The binder covers a largely helical face of a bacterial DUF2383 domain-containing protein, where nonpolar side chains are bordered by charged ones.

Target sequence: MAKMVGKQKDVAGLLNSLIEVDLDAIAAYEVAIERLDDDADQAQLGEFKGDHERHVRELQPLVTELGATPVEKADIKRVLIKGKVVLAAIVGDRLILVAMKTNEDDTNLAYDQALGRDDLPAHVRELLLRNRDDERRHLAYIEKRLAQYELTEPGEVEPPSRAQGAQASESDVAQAGEVPSTR

Starting binder, with three helices: KTMLQQAQDAVDIVEEAVGDDPELVLYLVDQLITIFDEYAKLLPDSEDKRAARAYLERVQREYSQ

In silico complex, binder last:
Amino acid sequence: MAKMVGKQKDVAGLLNSLIEVDLDAIAAYEVAIERLDDDADQAQLGEFKGDHERHVRELQPLVTELGATPVEKADIKRVLIKGKVVLAAIVGDRLILVAMKTNEDDTNLAYDQALGRDDLPAHVRELLLRNRDDERRHLAYIEKRLAQYELTEPGEVEPPSRAQGAQASESDVAQAGEVPSTR
Amino acid sequence: KTMLQQAQDAVDIVEEAVGDDPELVLYLVDQLITIFDEYAKLLPDSEDKRAARAYLERVQREYSQ
């Protein structure tokens, strides 16, 4: 489920929503890593999980700095169980990577929405930019791996004709050469 | 294993884990639909894809009381 992060009432609530997104990603990565057969994918996703763990450690003190109580794993245990059940319910490296793509799509959207605010303190904005770069790298790796699944497994397709970033976005369809008014 | 069988197995696991909470089942089935829709984009059109989607939609309707 995509989170509506950019609509939080204040910056502390926004950061707590990002912590929840990162915690959900950690829970999903734990299951995915355990169930993947490919050793290289296991190792790479392990590093991505570590990035999400670092994001949580970085964001929690900022919530405290802003006068609020940071979200912790125990606070959202029921939500984390939901993510783990979904990942446990699917089988096969290709489908597991698809599930992780949807997770990273949500995480990327959450960070994009957060960075769309104009009330972020400078040090918070700088941190969110660095964390979004991590999330973009995670998504890029997963998309590359999915594009490599073809012809050799059941349910395979011919590689689609593609420019990797463009096919995931509706922006190429929505604009005809105009400079988008984006922030 | 067919995409329909994957969907059925996934719902079985969801129902076994949380089947006493229909709102939670519905939430997880909605997540499965998102995942299976993304997976379907990687596959040629087939009866298997349509059957898997129809099955997930049927489960979704059952829990949307």

The binder's second helix makes most of the contacts, running from target Lys82, Val85 and Val86 to Arg94, Leu95, Val98, Ala99, Lys101 and Thr102. Its first helix meets target Ala89. All structures and binding outcomes here are predictions, with no affinity measurements behind them. Each variant carries substitutions in the binder and is compared with the incumbent, the best design so far.

## Variant 1

With valine in place of Leu28 and tryptophan in place of Tyr39, both in helix 2, predicted affinity is lower. Val28 still reaches target Lys82, Val85 and Val86. Trp39 keeps target Leu95 but loses tyrosine's contacts with Arg94 and Val98, suggesting that the larger ring fits less well. The starting design remains the incumbent.

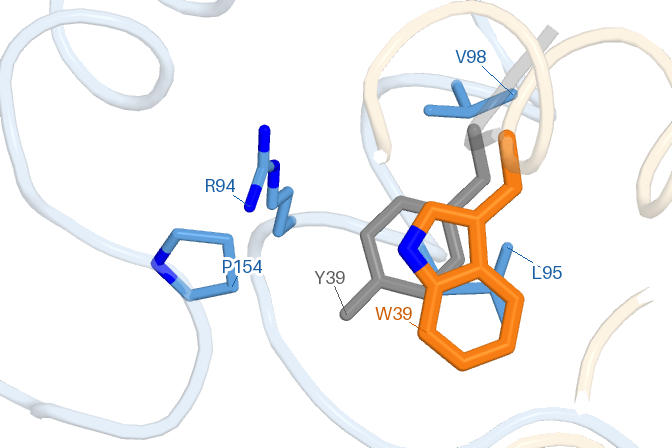
Tryptophan in place of Tyr39 near target Arg94, Leu95, Val98 and Pro154, with the old side chain gray, the new one orange and target residues blue. The close-ups each come from a single predicted structure, whose polar contacts are dashed; the text counts only contacts that most of the models share.

## Variant 2

Leucine in place of Ala10, tryptophan in place of Phe36 and methionine in place of Leu43 give a design that ranks far lower. The binder adopts a different pose. Position 10 moves from target Ala89 to Gly83, Val86 and Leu87, position 36 from Leu95 to Leu87 and Ile90, and position 43 from Val157 to Ile90. The original arrangement may have no room for the added bulk.

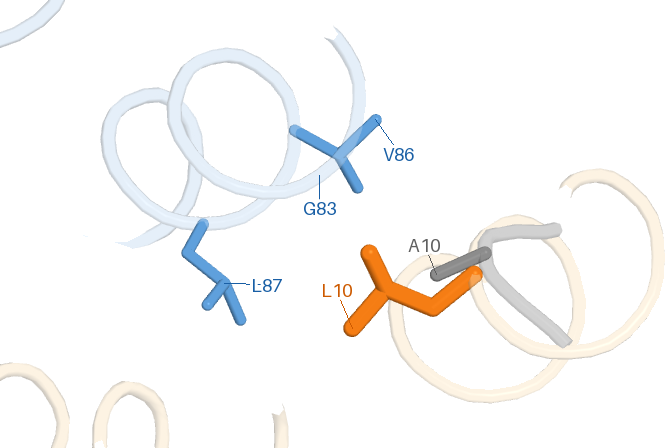
Leucine in place of Ala10 near target Gly83, Val86 and Leu87, with the old binder overlaid on the new pose.

## Variant 3

This variant has tyrosine in place of Gln6, isoleucine in place of Val11 and arginine in place of Gln60. Predicted binding is greatly reduced, and the binder cannot be placed reliably. Gln6 only grazes target Val91 and Leu95 in the incumbent, and the other two make no lasting contact, so the contacts leave the loss unexplained.

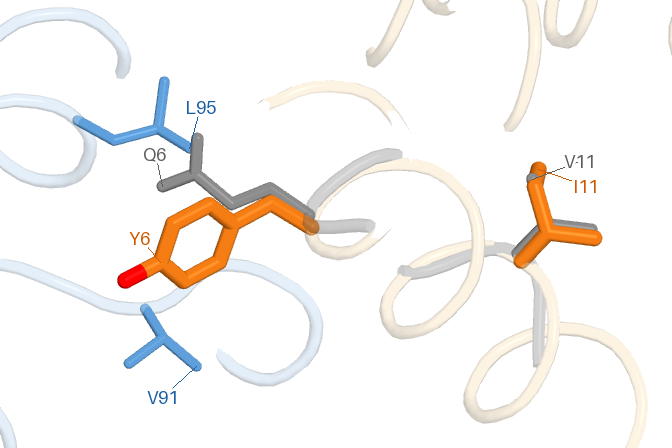
Tyrosine in place of Gln6 and isoleucine in place of Val11, overlaid on the earlier pose with target Val91 and Leu95.

## Variant 4

With methionine in place of Glu38 and threonine in place of Pro44, predicted affinity is much lower. No dependable pose emerges. Glu38 forms a salt bridge with target Lys101 and rests against Thr102, and neutral methionine cannot supply that charge pairing. Removing the loop proline, which brushes target Glu156 and Val157, may also loosen the backbone.

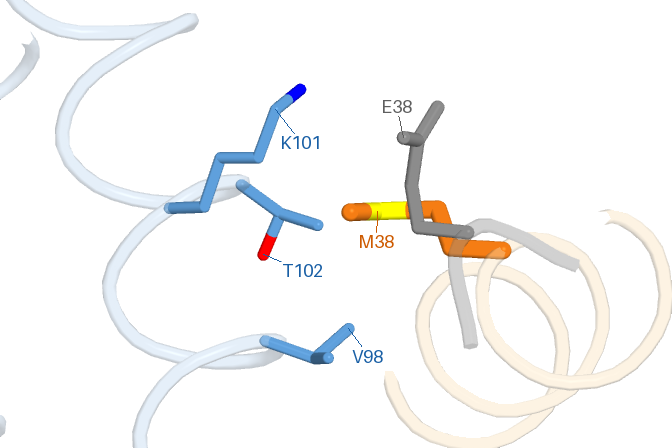
Methionine in place of Glu38, overlaid on the earlier pose with target Val98, Lys101 and Thr102.

## Variant 5

Arginine in place of Gln31 and isoleucine in place of Thr34, both in helix 2, improve predicted binding. The pose shifts. Arg31 keeps glutamine's contact with target Val86 and adds a hydrogen bond to Thr102 and a salt bridge with Asp106. Ile34 lies against target Thr102, as threonine does. Arginine's reach and charge offer the likelier explanation, though neither substitution is tested alone. This variant becomes the incumbent.

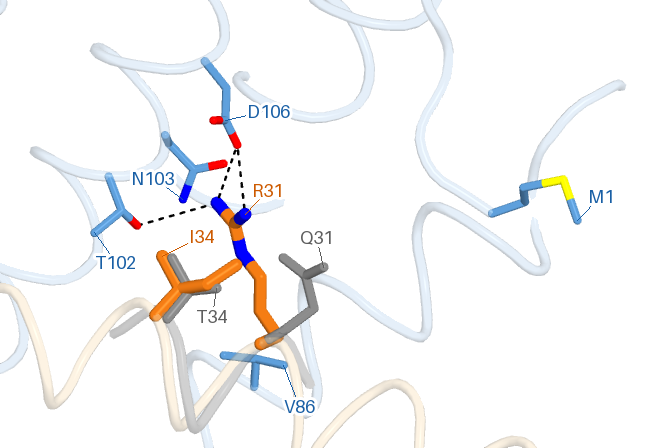
Arginine in place of Gln31 and isoleucine in place of Thr34, with target Val86, Thr102, Asn103 and Asp106.

## Variant 6

Helix 1 receives isoleucine in place of Gln6 and tryptophan in place of Ala10, and the design ranks much lower. Its position on the target is uncertain. Ala10 sits against target Ala89, where an indole ring may not fit. Isoleucine also removes a polar group near target Pro154 and Gly155.

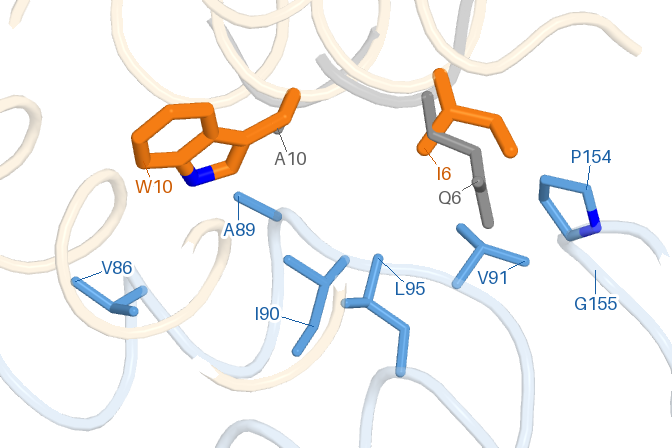
Isoleucine in place of Gln6 and tryptophan in place of Ala10, overlaid on the earlier pose with target Ala89, Val91, Leu95 and Pro154.

## Variant 7

With glutamine in place of Leu42 and proline in place of Leu43, predicted binding is sharply reduced. Position 42 trades nonpolar contact with target Leu146 for a hydrogen bond to Arg94, while Pro43 loses leucine's light contacts with Arg94 and the loop around Pro154. Binder Glu38 gains packing against target Val98 and Lys101, apparently too little to compensate. Proline may also distort the end of helix 2.

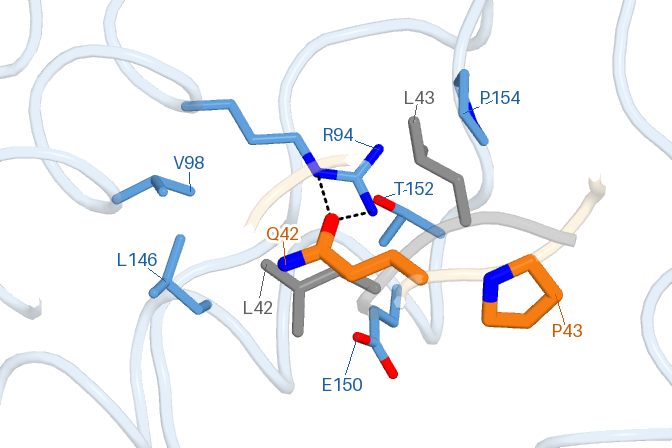
Glutamine in place of Leu42 and proline in place of Leu43, with target Arg94, Leu146, Thr152 and Pro154.

## Variant 8

Asparagine in place of Asp21 and leucine in place of Glu38 leave predicted affinity far lower. Asn21, in a loop, just reaches target Arg78. Leu38 meets target Val98 but gives up the Lys101 salt bridge and Thr102. Binder Ile34 also loses Thr102, Leu42 moves from target Leu146 to Glu150, and Ala17 settles against target Val85. The lost charge pairing plausibly outweighs relief from the nearby like charge of target Asp105.

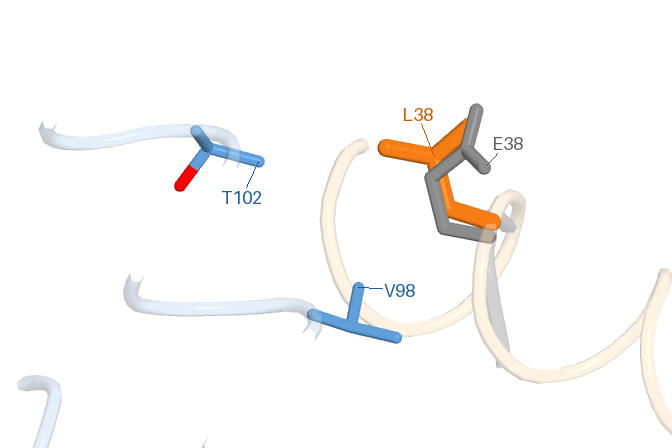
Leucine in place of Glu38 near target Val98 and Thr102, with the old binder overlaid on the new pose.

## Variant 9

Carrying asparagine in place of Gln6 and arginine in place of Leu28, this design ranks far below the incumbent. The prediction settles on no clear pose. Leu28 nestles against target Lys82, Val85 and Val86, so arginine would bring a positive charge beside nonpolar valines and a like-charged lysine. Shortening Gln6 may contribute too.

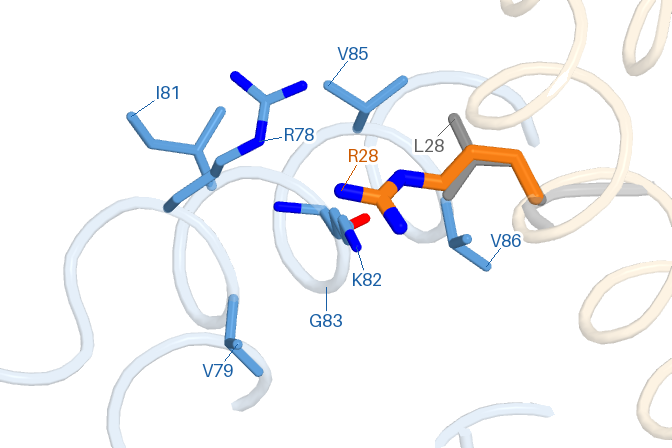
Arginine in place of Leu28, overlaid on the earlier pose with target Lys82, Val85 and Val86.

## Variant 10

With glutamine in place of Lys1 and lysine in place of Leu28, predicted affinity is much lower. Placement is again unreliable. Lys1 hardly meets target Pro154, so suspicion falls on position 28, where lysine presents the same mismatch as arginine.

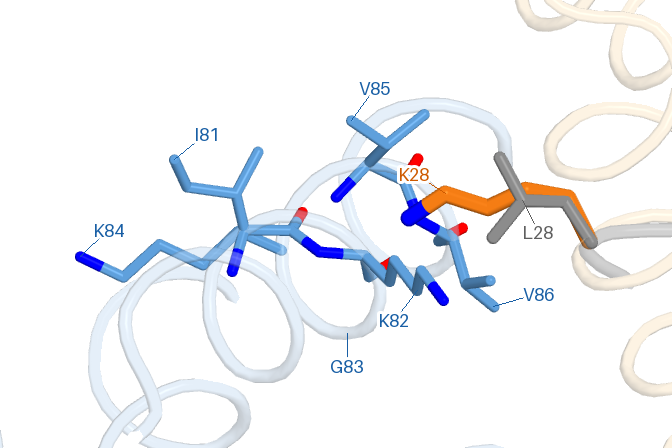
Lysine in place of Leu28, overlaid on the earlier pose with target Lys82, Val85 and Val86.

## Variant 11

Arginine in place of Asp21 and tyrosine in place of Asp48 greatly reduce predicted binding. No trustworthy complex is obtained. Asp21 has no persistent target contact, and Asp48, in helix 3, only skims target Pro154. The contacts do not account for the result, although losing negative charge could matter beside a face bearing several basic residues.

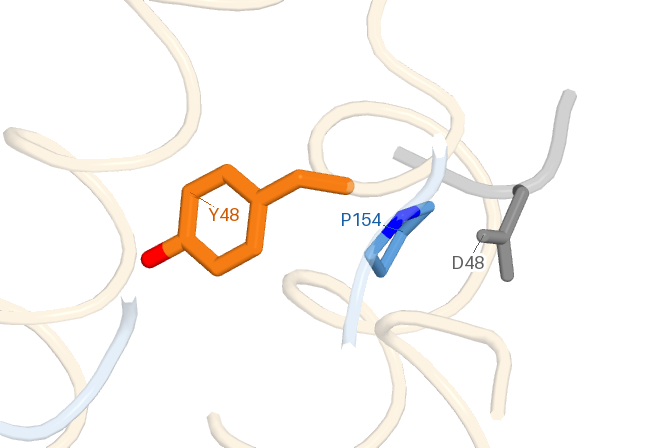
Tyrosine in place of Asp48, overlaid on the earlier pose with target Pro154.

## Variant 12

With tyrosine in place of Ala10 and serine in place of Asp48, the design ranks much lower. Tyr10 still meets target Ala89, while Ser48 is out of steady contact. The pose shifts, separating binder Leu28 from target Val86 and binder Leu42 from target Leu146. As with leucine and tryptophan, bulk at position 10 may displace the binder.

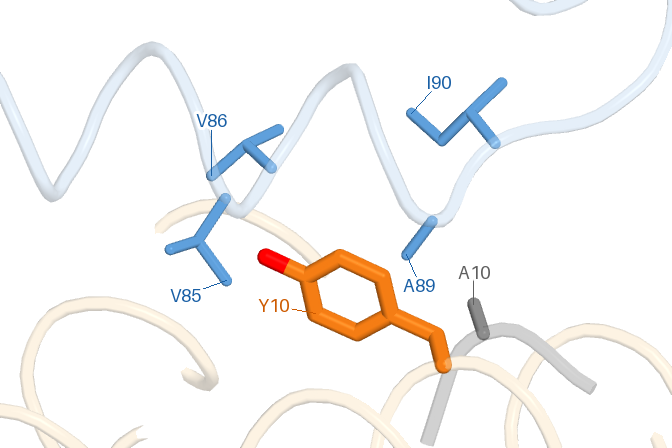
Tyrosine in place of Ala10, with target Val85, Val86, Ala89 and Ile90.

## Variant 13

Leucine in place of Ala17 and tyrosine in place of Glu38 yield far lower predicted affinity. The pose cannot be assigned with confidence. Tyrosine cannot form the salt bridge with target Lys101, and leucine may crowd Val85, which alanine lightly touches.

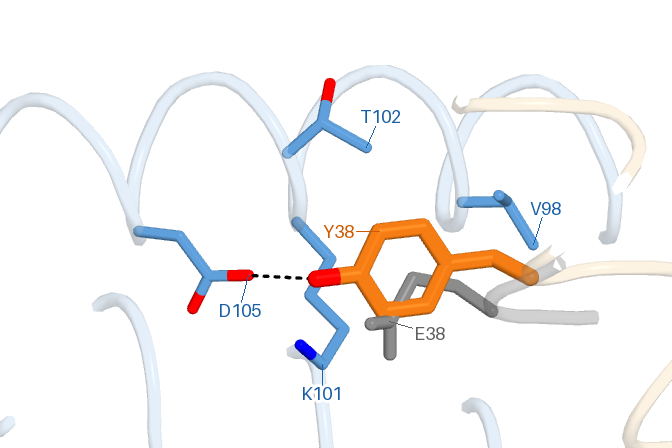
Tyrosine in place of Glu38, shown with target Val98, Lys101, Thr102 and Asp105.

## Variant 14

For valine in place of Ile35 and methionine in place of Glu38, predicted binding is heavily reduced. The binder finds no convincing pose. Valine may fall short of target Ala99, which isoleucine reaches, but variant 4 shares Met38 and fares similarly, so the missing carboxylate could be enough.

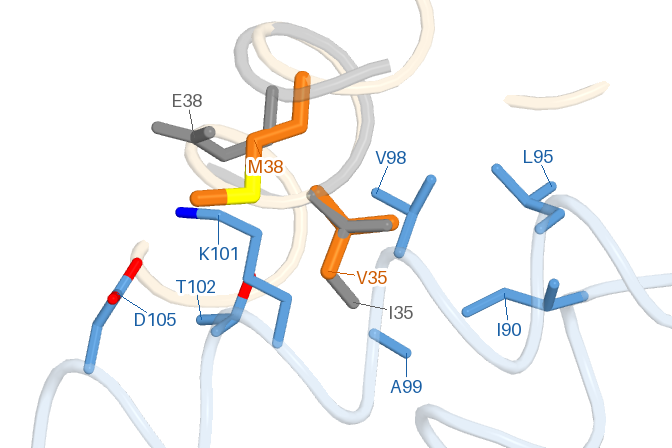
Valine in place of Ile35 and methionine in place of Glu38, shown with target Val98, Ala99, Lys101 and Thr102.

## Variant 15

With aspartate in place of Glu38 and tryptophan in place of Leu42, the design ranks far lower. Asp38 retains the salt bridge with target Lys101 and stays near Asp105, but lies against Val98 instead of Thr102. Trp42 meets target Glu150 instead of Leu146. Binder Leu28 and Arg31 both lose target Val86, and Arg31 loses its hydrogen bond to Thr102. Charge alone is evidently insufficient, and either the shorter acid or the larger ring may unseat the helix.

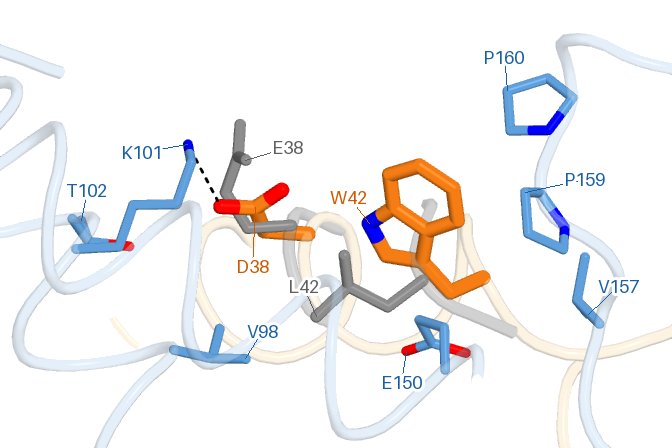
Aspartate in place of Glu38 and tryptophan in place of Leu42, with target Val98, Lys101, Thr102 and Glu150.

## Variant 16

This design combines arginine in place of Asp12, valine in place of Ile13 and phenylalanine in place of Leu43. Predicted affinity is higher. Arg12 makes no steady contact, and Val13 keeps target Ala89. Where leucine only brushes the target, Phe43 lies against Arg94, Glu153 and Pro154, although binder Leu42 loses target Leu146. A flat ring plausibly suits the proline and the long arginine side chain. All three substitutions pass into the new incumbent.

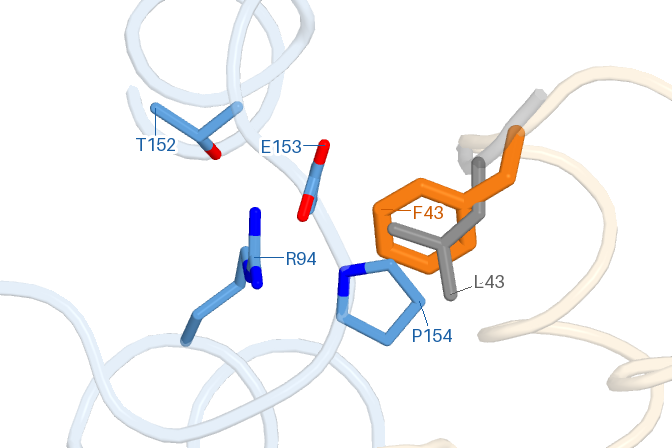
Phenylalanine in place of Leu43, with target Arg94, Thr152, Glu153 and Pro154.

## Variant 17

With lysine in place of Glu15 and alanine in place of Tyr27, the design ranks higher. Neither residue at position 15 engages the target, and Ala27 gives up most of tyrosine's contact with target Lys82. Binder Tyr39 gains target Pro154 and Phe43 gains Thr152, while Phe36 loses Leu95. A slight reseating toward the target loop may help, but the substituted residues' own contacts do not explain the gain. Both substitutions are kept.

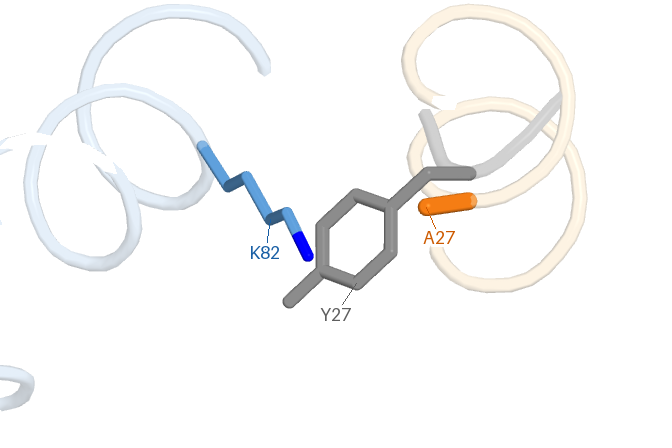
Alanine in place of Tyr27, with target Lys82.

## The final design

The best design is variant 17, which also carries the substitutions of variants 5 and 16. It ranks far higher than the start, and its interface is predicted with confidence.

Final sequence: KTMLQQAQDAVRVVKEAVGDDPELVLALVDRLIIIFDEYAKLFPDSEDKRAARAYLERVQREYSQ

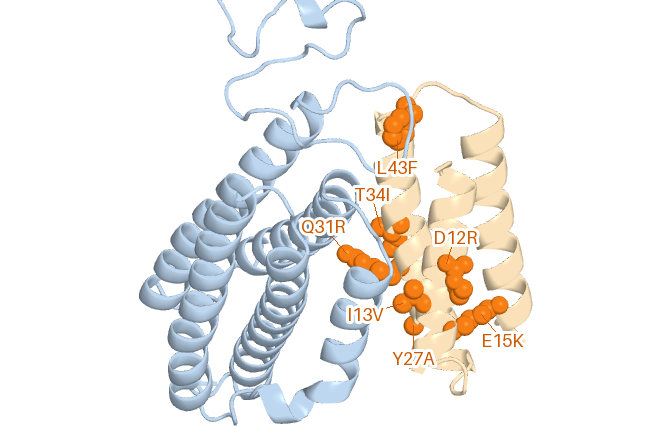
The final complex, with the target pale blue, the binder pale orange and side chains that differ from the start as orange spheres.

## What the target wants

Since substitutions always come in groups, preferences at single positions are inferences. The predictions favor a second helix with a nonpolar core and well-placed charges. Leu28 covers target Lys82, Val85 and Val86, Ile35 meets Ala99, and Ile34 meets Thr102. Arg31 pairs with target Asp106 and hydrogen-bonds to Thr102 and Asn103, while Glu38 pairs with Lys101.

At the helix's far end, aromatic rings are favored. Tyr39 contacts target Arg94, Leu95, Val98 and Pro154 and hydrogen-bonds to the Gly155 backbone. Phe43 spans target Arg94 and Thr152 to Pro154, with Leu42 alongside on Arg94. In helix 1, compact Ala10 and Val13 suit target Ala89, Ala17 rests on Val85, and Gln6 also bonds to the Gly155 backbone. Position 27 needs no ring.

The predictions argue against bulk at binder position 10, positive charge at 28, tryptophan at 39 or 42, proline at 43, and replacing Glu38. Variants that replace Gln6, Asp21 or Asp48 also rank far lower, for less clear reasons.